The target is a GerMN domain-containing protein.

Target sequence: MAQLGVLLQVPGGRQEMQRKLNADLTVNNQSIELNPFAQEFLARTVLGGISSLRGAENIRDLELYVERGDVKLVVNGEELPLTPFPRDIITSTIVGLVSSLKGVGKIDSLKISISAQ

Starting binder: QDELDEDQFDFKPNRYGALVKSMFFANEKDVEFTLPADPDYPALTVSVKSDGDTLTITFRSGDEEFTFKLELSKRFRKAFKRFAKKNGLKAQ

Structure prediction before any mutation:
């Protein structure tokens, strides 16, 4: 009965079920099927970077768009600005991870949608 | 047995591969290393700290710094170690 996903700790450190994360990935306008490991790995990596940004607390919905150096980040329906260095680190890490998926070659564009339940 | 299946990835020897290696080793102790420069990016200093179920990864270049915080379940850690080993990382 354990659910997988990003573990969100609550005050008190209880043994409660954590919210499940779902990640949808689109590369070059093609949806990429992710098995549970790939979904968790991608979701944890993206959330790990984004959760370090000011204004990115209590993330329920996250969308990341990358196209040829252009980056757009939407958290809980609100676009968050990215300064150049966090942008470069986030994008290079995520592009590197996604490029390592079987069947994914050169990436011209990607979109990642993460939702917490 | 609900084991995560890590076989969807074919890891390439690139900057991200070096990061994955550091995450694999940081379970034992803090790790610091330099990601080498490539044609598009200068070299970066990377620090990886493990604190319970959290990895804190800090990238530095000059005065710039950015931090990832990754929460890792034990189930995910096991799959992650298999993933890293299948992609050529050596055991500690």
């Amino acid at each position: 009965m354990a659910q997988l996903g990003v573990l969100l700790q609550v005050p008190g450190g209880r043994q409660e079920m954590q919210r499940k994360l779902n990640a949808d990935l689109t590369v070059n306008n093609q949806s990429i099927e992710l098995n549970p490991f790939a979904q968790e790995f991608l979701a944890r990596t993206v959330l790990g970077g984004i959760s370090s940004l000011r204004g990115a607390e209590n993330i329920r919905d996250l969308e990341l768009y990358v196209e040829r150096g252009d980056v757009k980040l939407v958290v809980n329906g609100e676009e968050l600005p990215l300064t150049p260095f966090p942008r470069d680190i986030i994008t290079s890490t995520i592009v590197g991870l996604v490029s390592s998926l079987k069947g994914v070659g050169k990436i011209d564009s990607l979109k990642i949608s993460i939702s917490a339940q | 047995q609900d084991e995560l299946d890590e076989d969807q990835f074919d890891f390439k020897p690139n900057r991200y591969g070096a990061l994955v290696k550091s995450m694999f080793f940081a379970n034992e102790k803090d790790v610091e290393f330099t990601l080498p420069a490539d044609p598009d990016y200068p070299a970066l200093t990377v620090s990886v700290k493990s604190d319970g179920d959290t990895l804190t990864i800090t990238f530095r270049s000059g005065d710039e710094e950015f931090t990832f915080k990754l929460e890792l379940s034990k189930r995910f850690r096991k799959a992650f170690k298999r993933f890293a080993k299948k992609n050529g990382l050596k055991a500690q």

Every structure and binding outcome here is a computed prediction, and nothing has been measured.

If you try Q8G and F76Q in the starting binder, your baseline, what outcome for binding do you anticipate?

Prediction: A large decline. In the baseline, Q8 in the binder's first helix hydrogen-bonds to the backbone of target E33 and N35, while F76 in the third helix rests against target F37, E40 and F41. The candidate cannot be placed reliably on the target, and either substitution could be responsible.

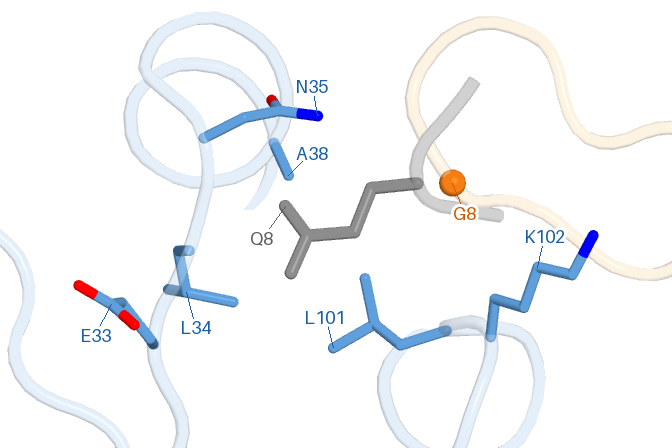
Q8G near target E33, L34, N35, A38, L101 and K102, with the old side chain gray, the new one orange and target residues blue. Dashes in these pictures mark polar contacts in a single prediction; the text follows the consensus of the predictions, so the two can differ.

After F76M and F83L, does the binder attach to the target better than before?

Prediction: Yes, it attaches better. In the third helix, M76 keeps the old ring's partners and also reaches target R44, perhaps through its flexibility. L83 grazes target F37, whereas F83 has no lasting contact. Their contributions cannot be separated, and both enter the baseline.

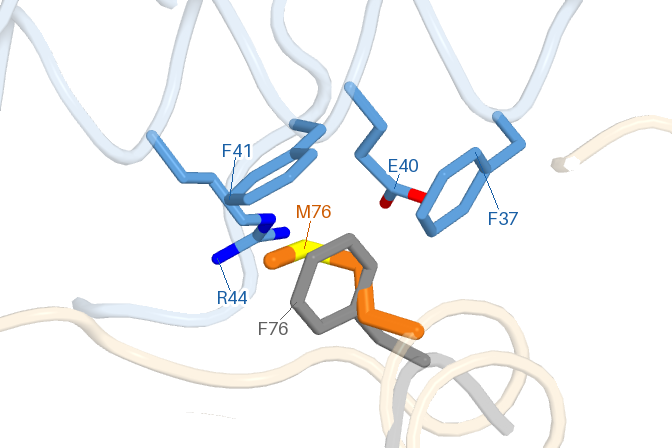
F76M beside target F37, E40, F41 and R44.

In your opinion, does A79T push the binder's affinity up or down?

Prediction: Neither direction, it seems. Alanine and threonine at this third-helix position both lie against target F37, although the candidate loses a salt bridge between binder R75 and target E40. The baseline stays as it is.

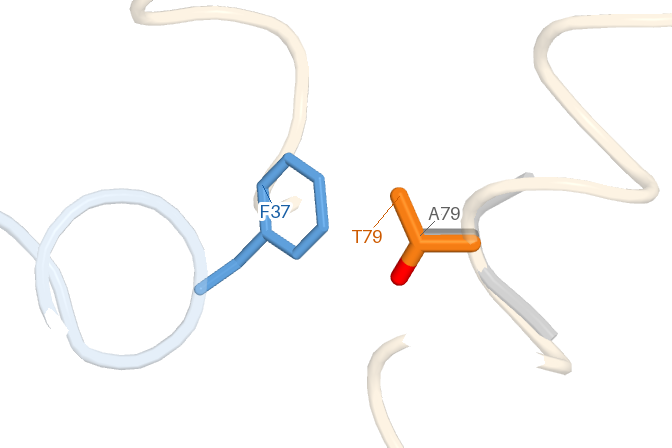
A79T beside target F37.

True or false: compared with the baseline, S50N changes binding very little?

Prediction: False; binding improves. Neither serine nor asparagine at this site in the binder's second strand touches the target consistently, so the contacts do not explain the gain. S50N is carried forward.

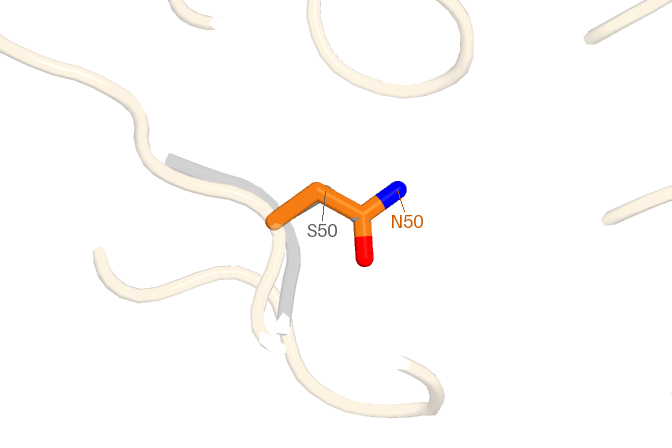
S50N, with no target residue close enough to draw.

Do D7S, F66L, F68V and R75V make this binder stickier to the target?

Prediction: No, far less sticky. The fourth-strand rings F66 and F68 cover a target patch that includes G48, G49, F85, I89 and I90. Leucine and valine cover less, and the backbone hydrogen bonds from binder T67 and K69 to target S52 and G48 disappear. V75 also gives up the salt bridge to target E40, while S7 retains the backbone bond to target K102. Reduced packing is a plausible contributor.

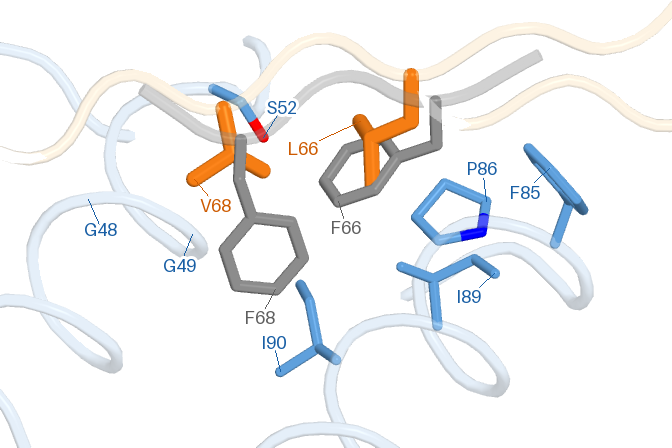
F66L and F68V against target G48, G49, S52, F85, P86, I89 and I90.

What would you expect for binding if the binder carried F9I and F66L?

Prediction: A large decline. Binder F9, in the loop after the first helix, nestles among target F37, A38, F41, L97, S100 and L101, a mostly nonpolar setting suited to a ring. With both F9 and F66 made smaller, no dependable bound arrangement emerges.

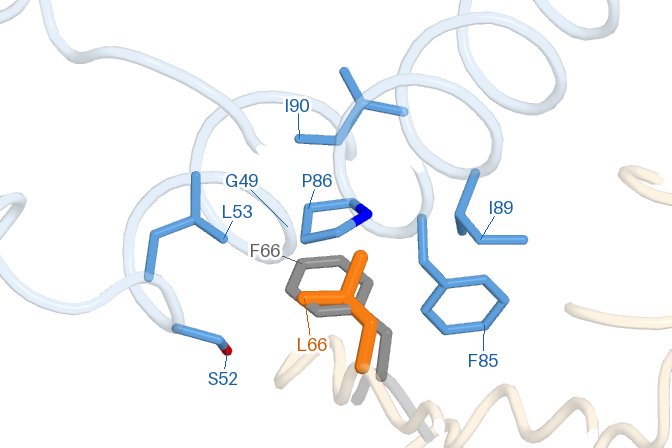
F66L against target G49, S52, L53, F85, P86, I89 and I90.

Can you say whether the binder attaches better after Q8F, E64P, F66I and F68L?

Prediction: No, it attaches far less well. Its position on the target becomes uncertain, so the new contacts are unknown. Phenylalanine cannot supply the side-chain hydrogen bonds of binder Q8, proline may distort the fourth strand, and that strand's rings are gone.

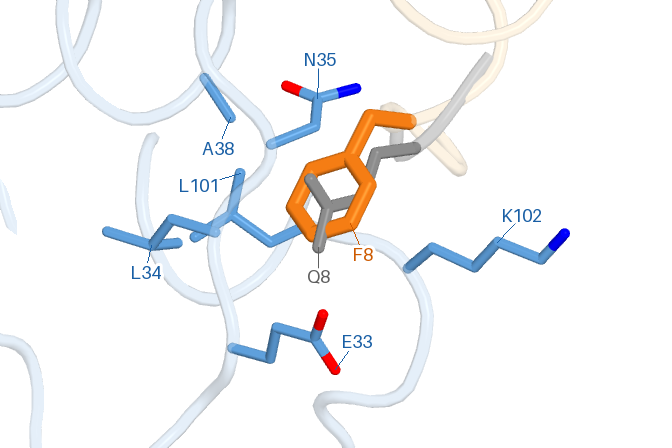
Q8F near target E33, L34, N35, A38, L101 and K102.

Which way do you think Q8D and F68I move the binder's affinity?

Prediction: Down, sharply. The shorter D8 still hydrogen-bonds to target N35 and K102, but no longer to the backbone of E33 and N35. I68 keeps target G49 and T93 while losing T45, G48, I89 and I90. Both substitutions appear to sacrifice reach.

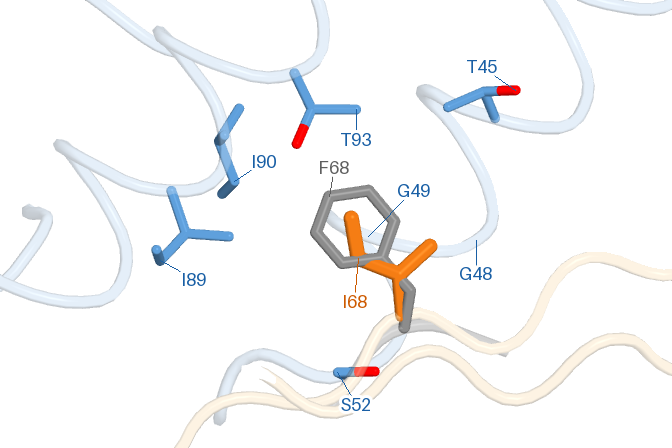
F68I against target T45, G48, G49, S52, I89, I90 and T93.

True or false: L4F, S22G, E65V and A79T together leave binding close to the baseline?

Prediction: False; binding improves. Binder positions 4 and 22 have no persistent target contact before or after, position 65 still only brushes target F85, and position 79 still meets target F37. The contacts offer no explanation, and A79T alone makes little difference on an earlier baseline. All four substitutions are carried forward.

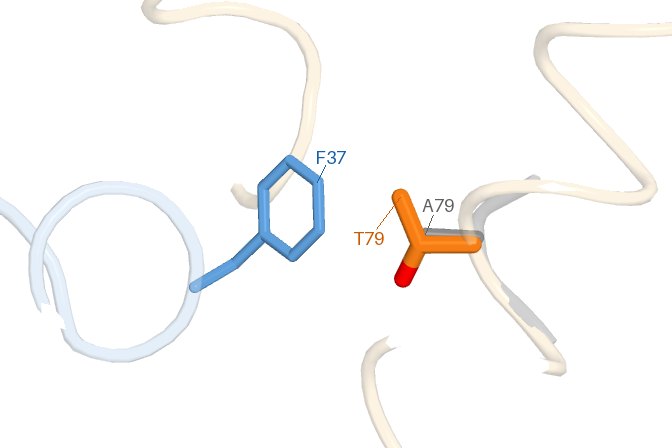
A79T next to target F37.

Does E64I make the binder stickier?

Prediction: No, much less sticky. Both side chains, in the fourth strand, lean on target F85. Despite new contacts elsewhere, binder K69 loses its backbone bond to target G48, and binder F11 and L83 part from target S100 and F37. The branched, nonpolar isoleucine may shift how the binder sits.

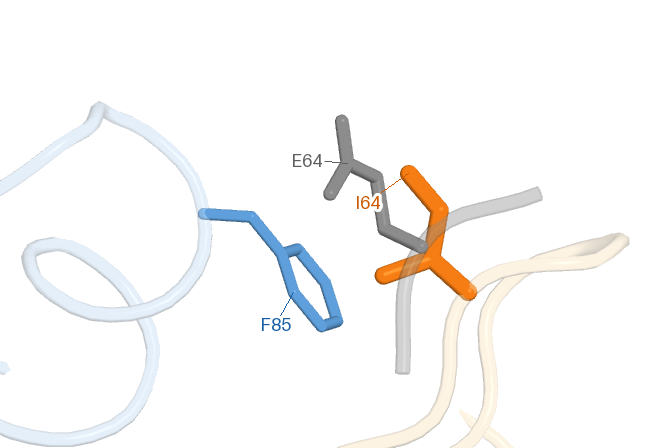
E64I beside target F85.

If you put Q8G and F66M into the binder, what outcome do you anticipate?

Prediction: A large decline in binding. G8 retains only the backbone bond to target K102, having no side chain to offer E33 or N35. M66 preserves much of the ring's nonpolar packing but misses target G49 and S52. Either loss could matter.

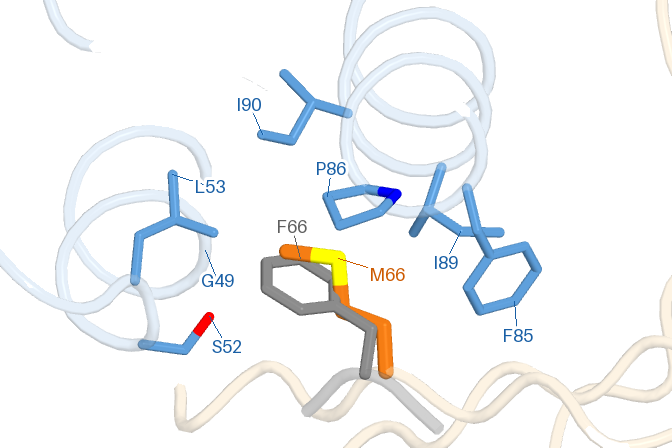
F66M against target G49, S52, L53, F85, P86, I89 and I90.

With Q8L, D10Y, F25W and F66I, does the candidate attach better than the baseline?

Prediction: No, it attaches much less well. L8 makes none of glutamine's hydrogen bonds and merely skims target S100, L101 and K102. In the binder's loops, Y10 loses the backbone bond to target S100, and W25 leaves target F41. I66 lets go of target G49, S52 and I90. The losses are too widespread to assign to one substitution.

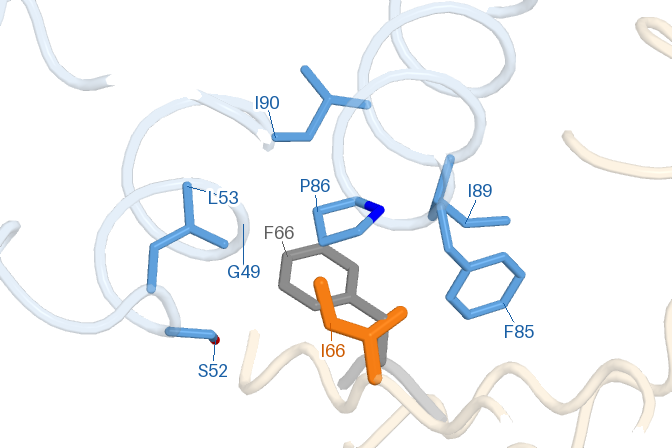
F66I against target G49, S52, L53, F85, P86, I89 and I90.

Would you say K69P pushes the binder's affinity up or down?

Prediction: Down. K69, in the fourth strand, forms a backbone-to-backbone hydrogen bond with target G48. Proline has no backbone NH to donate, which probably explains why the bond gives way to faint contact with target G48 and S52. Neighboring binder F68 also slips off target I89 and I90.

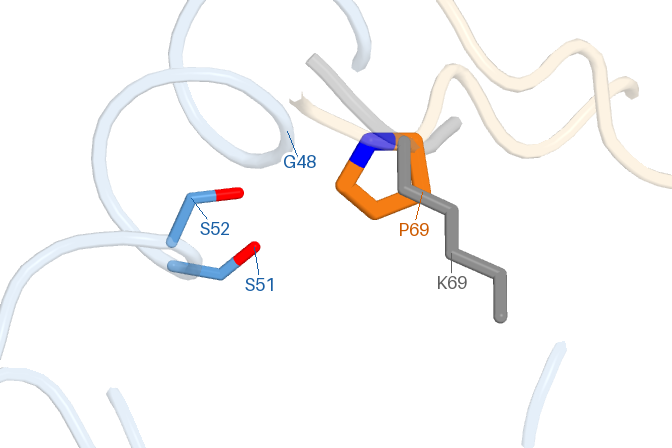
K69P near target G48, S51 and S52.

True or false: L70M and S73A in the binder have little effect on binding?

Prediction: False; binding deteriorates greatly. In the fourth strand, M70 keeps target R44 and T45 but loses G48. In the following loop, A73 touches target R44 but lacks the hydroxyl with which serine can bond to target E40. The new packing seems a poor trade.

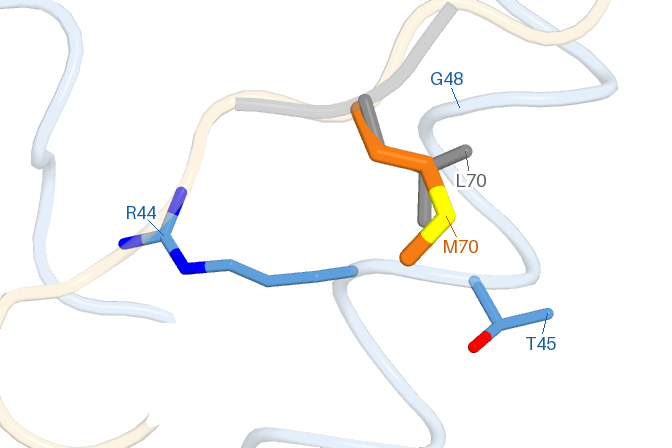
L70M beside target R44, T45 and G48.

Is the binder stickier with E64M and M76N?

Prediction: No, far less sticky. No trustworthy complex emerges. The short, polar asparagine may be unable to match methionine's packing on target F37, E40, F41 and R44, but the change at binder position 64, beside target F85, could also be costly.

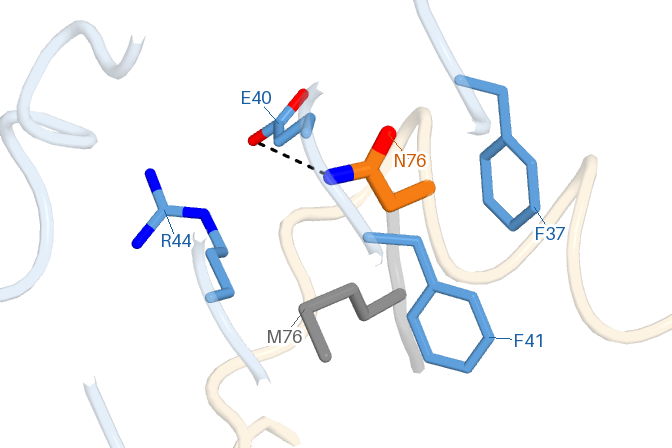
M76N beside target F37, E40, F41 and R44.

What happens to binding if you try Y41N and L70Y in the binder?

Prediction: A steep decline. Binder loop residue 41 loses its contact with target S92. Y70 trades target G48 for F41, and binder F68 comes away from target I89, I90 and T93. The bulkier tyrosine may displace the strand, though its effect is not isolated.

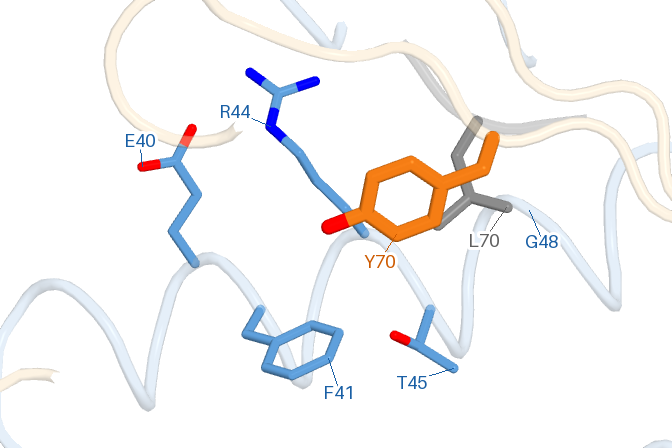
L70Y near target E40, F41, R44, T45 and G48.

Does the binder attach better than before after V48I?

Prediction: No, far less well. Neither residue at this second-strand site stays in touch with the target. Elsewhere, binder R75 leaves target F37, and binder D53 gains a salt bridge to target R14. The extra bulk might disturb the binder's own fold, but the contacts give no clear cause.

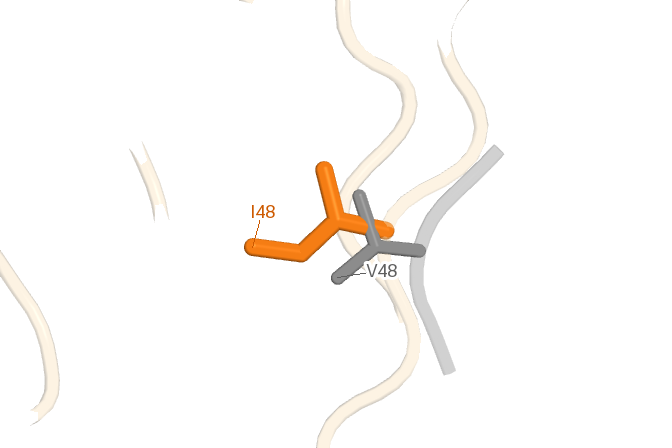
V48I, with no target residue near enough to show.

In your view, do L44F, F59D, E64D and F80D raise or lower the binder's affinity?

Prediction: They lower it greatly. In the baseline's sheet, L44 and F59 press on target F85 and I89, and E64 also meets F85. Binder F80, in the third helix, covers target F37 and F41. The candidate has no convincing placement, plausibly in part because charged aspartates suit these nonpolar surfaces poorly.

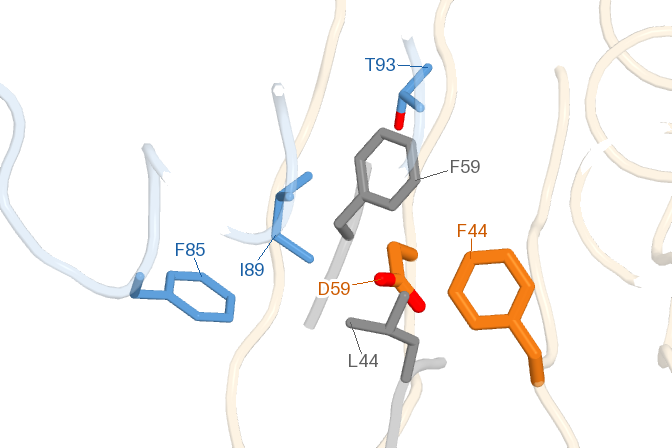
F59D and L44F near target F85, I89 and T93.

True or false: D5W, Y16I, V20L and F66H hardly change binding relative to the baseline?

Prediction: False; binding deteriorates severely. W5 reaches target F41 but loses the backbone bond to target N35. In the second helix, I16 exchanges target S92 and V95 for L97, and L20 moves from target G96 and L97 to F41. The more polar H66 hydrogen-bonds to the backbone of target G49 but stops packing against G49 and S52. The new contacts apparently fail to offset the losses.

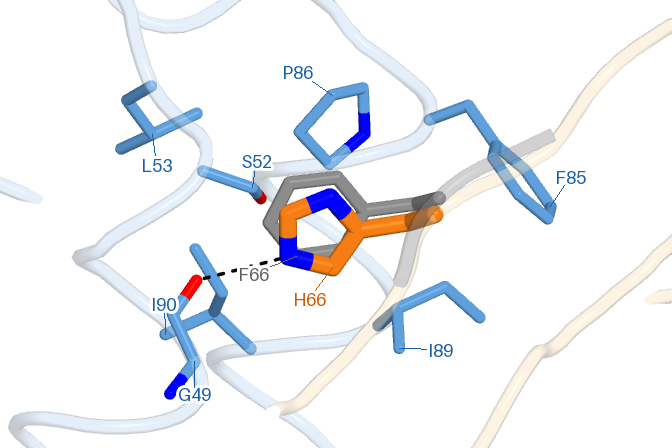
F66H against target G49, S52, L53, F85, P86, I89 and I90.

The best design overall carries L4F, S22G, S50N, E65V, F76M, A79T and F83L. It is predicted to bind far better than the starting binder, and its interface is modelled with confidence.

Final binder: QDEFDEDQFDFKPNRYGALVKGMFFANEKDVEFTLPADPDYPALTVSVKNDGDTLTITFRSGDEVFTFKLELSKRMRKTFKRLAKKNGLKAQ

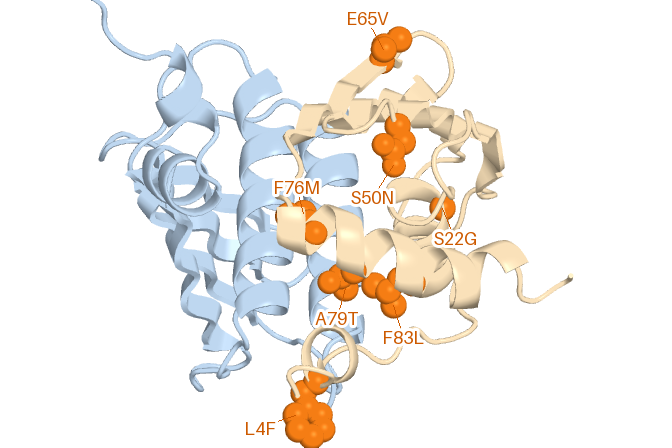
The final complex, with the target pale blue, the binder pale orange and side chains that differ from the start as orange spheres.

Against this target, the predictions favor broad nonpolar packing bordered by hydrogen bonds. Phenylalanines at binder positions 66 and 68 spread over the target surface around G49, I89 and I90, with nonpolar L44 and F59 alongside. Binder F9, the flexible M76 and F80 cover target F37 and F41. The favored polar contacts come from glutamine at position 8, which reaches the backbone of target E33 and N35, serine at 73, which bonds to target E40, and a backbone at 69 that can pair with target G48. Most of these preferences are inferred from substitutions made in groups.

The predictions disfavor candidates that shrink the interface rings, replace binder Q8 or L70, or put aspartate against nonpolar patches. Single substitutions argue directly against proline at binder position 69 and isoleucine at 64 or 48, and in favor of asparagine at 50, so even positions without target contacts deserve attention.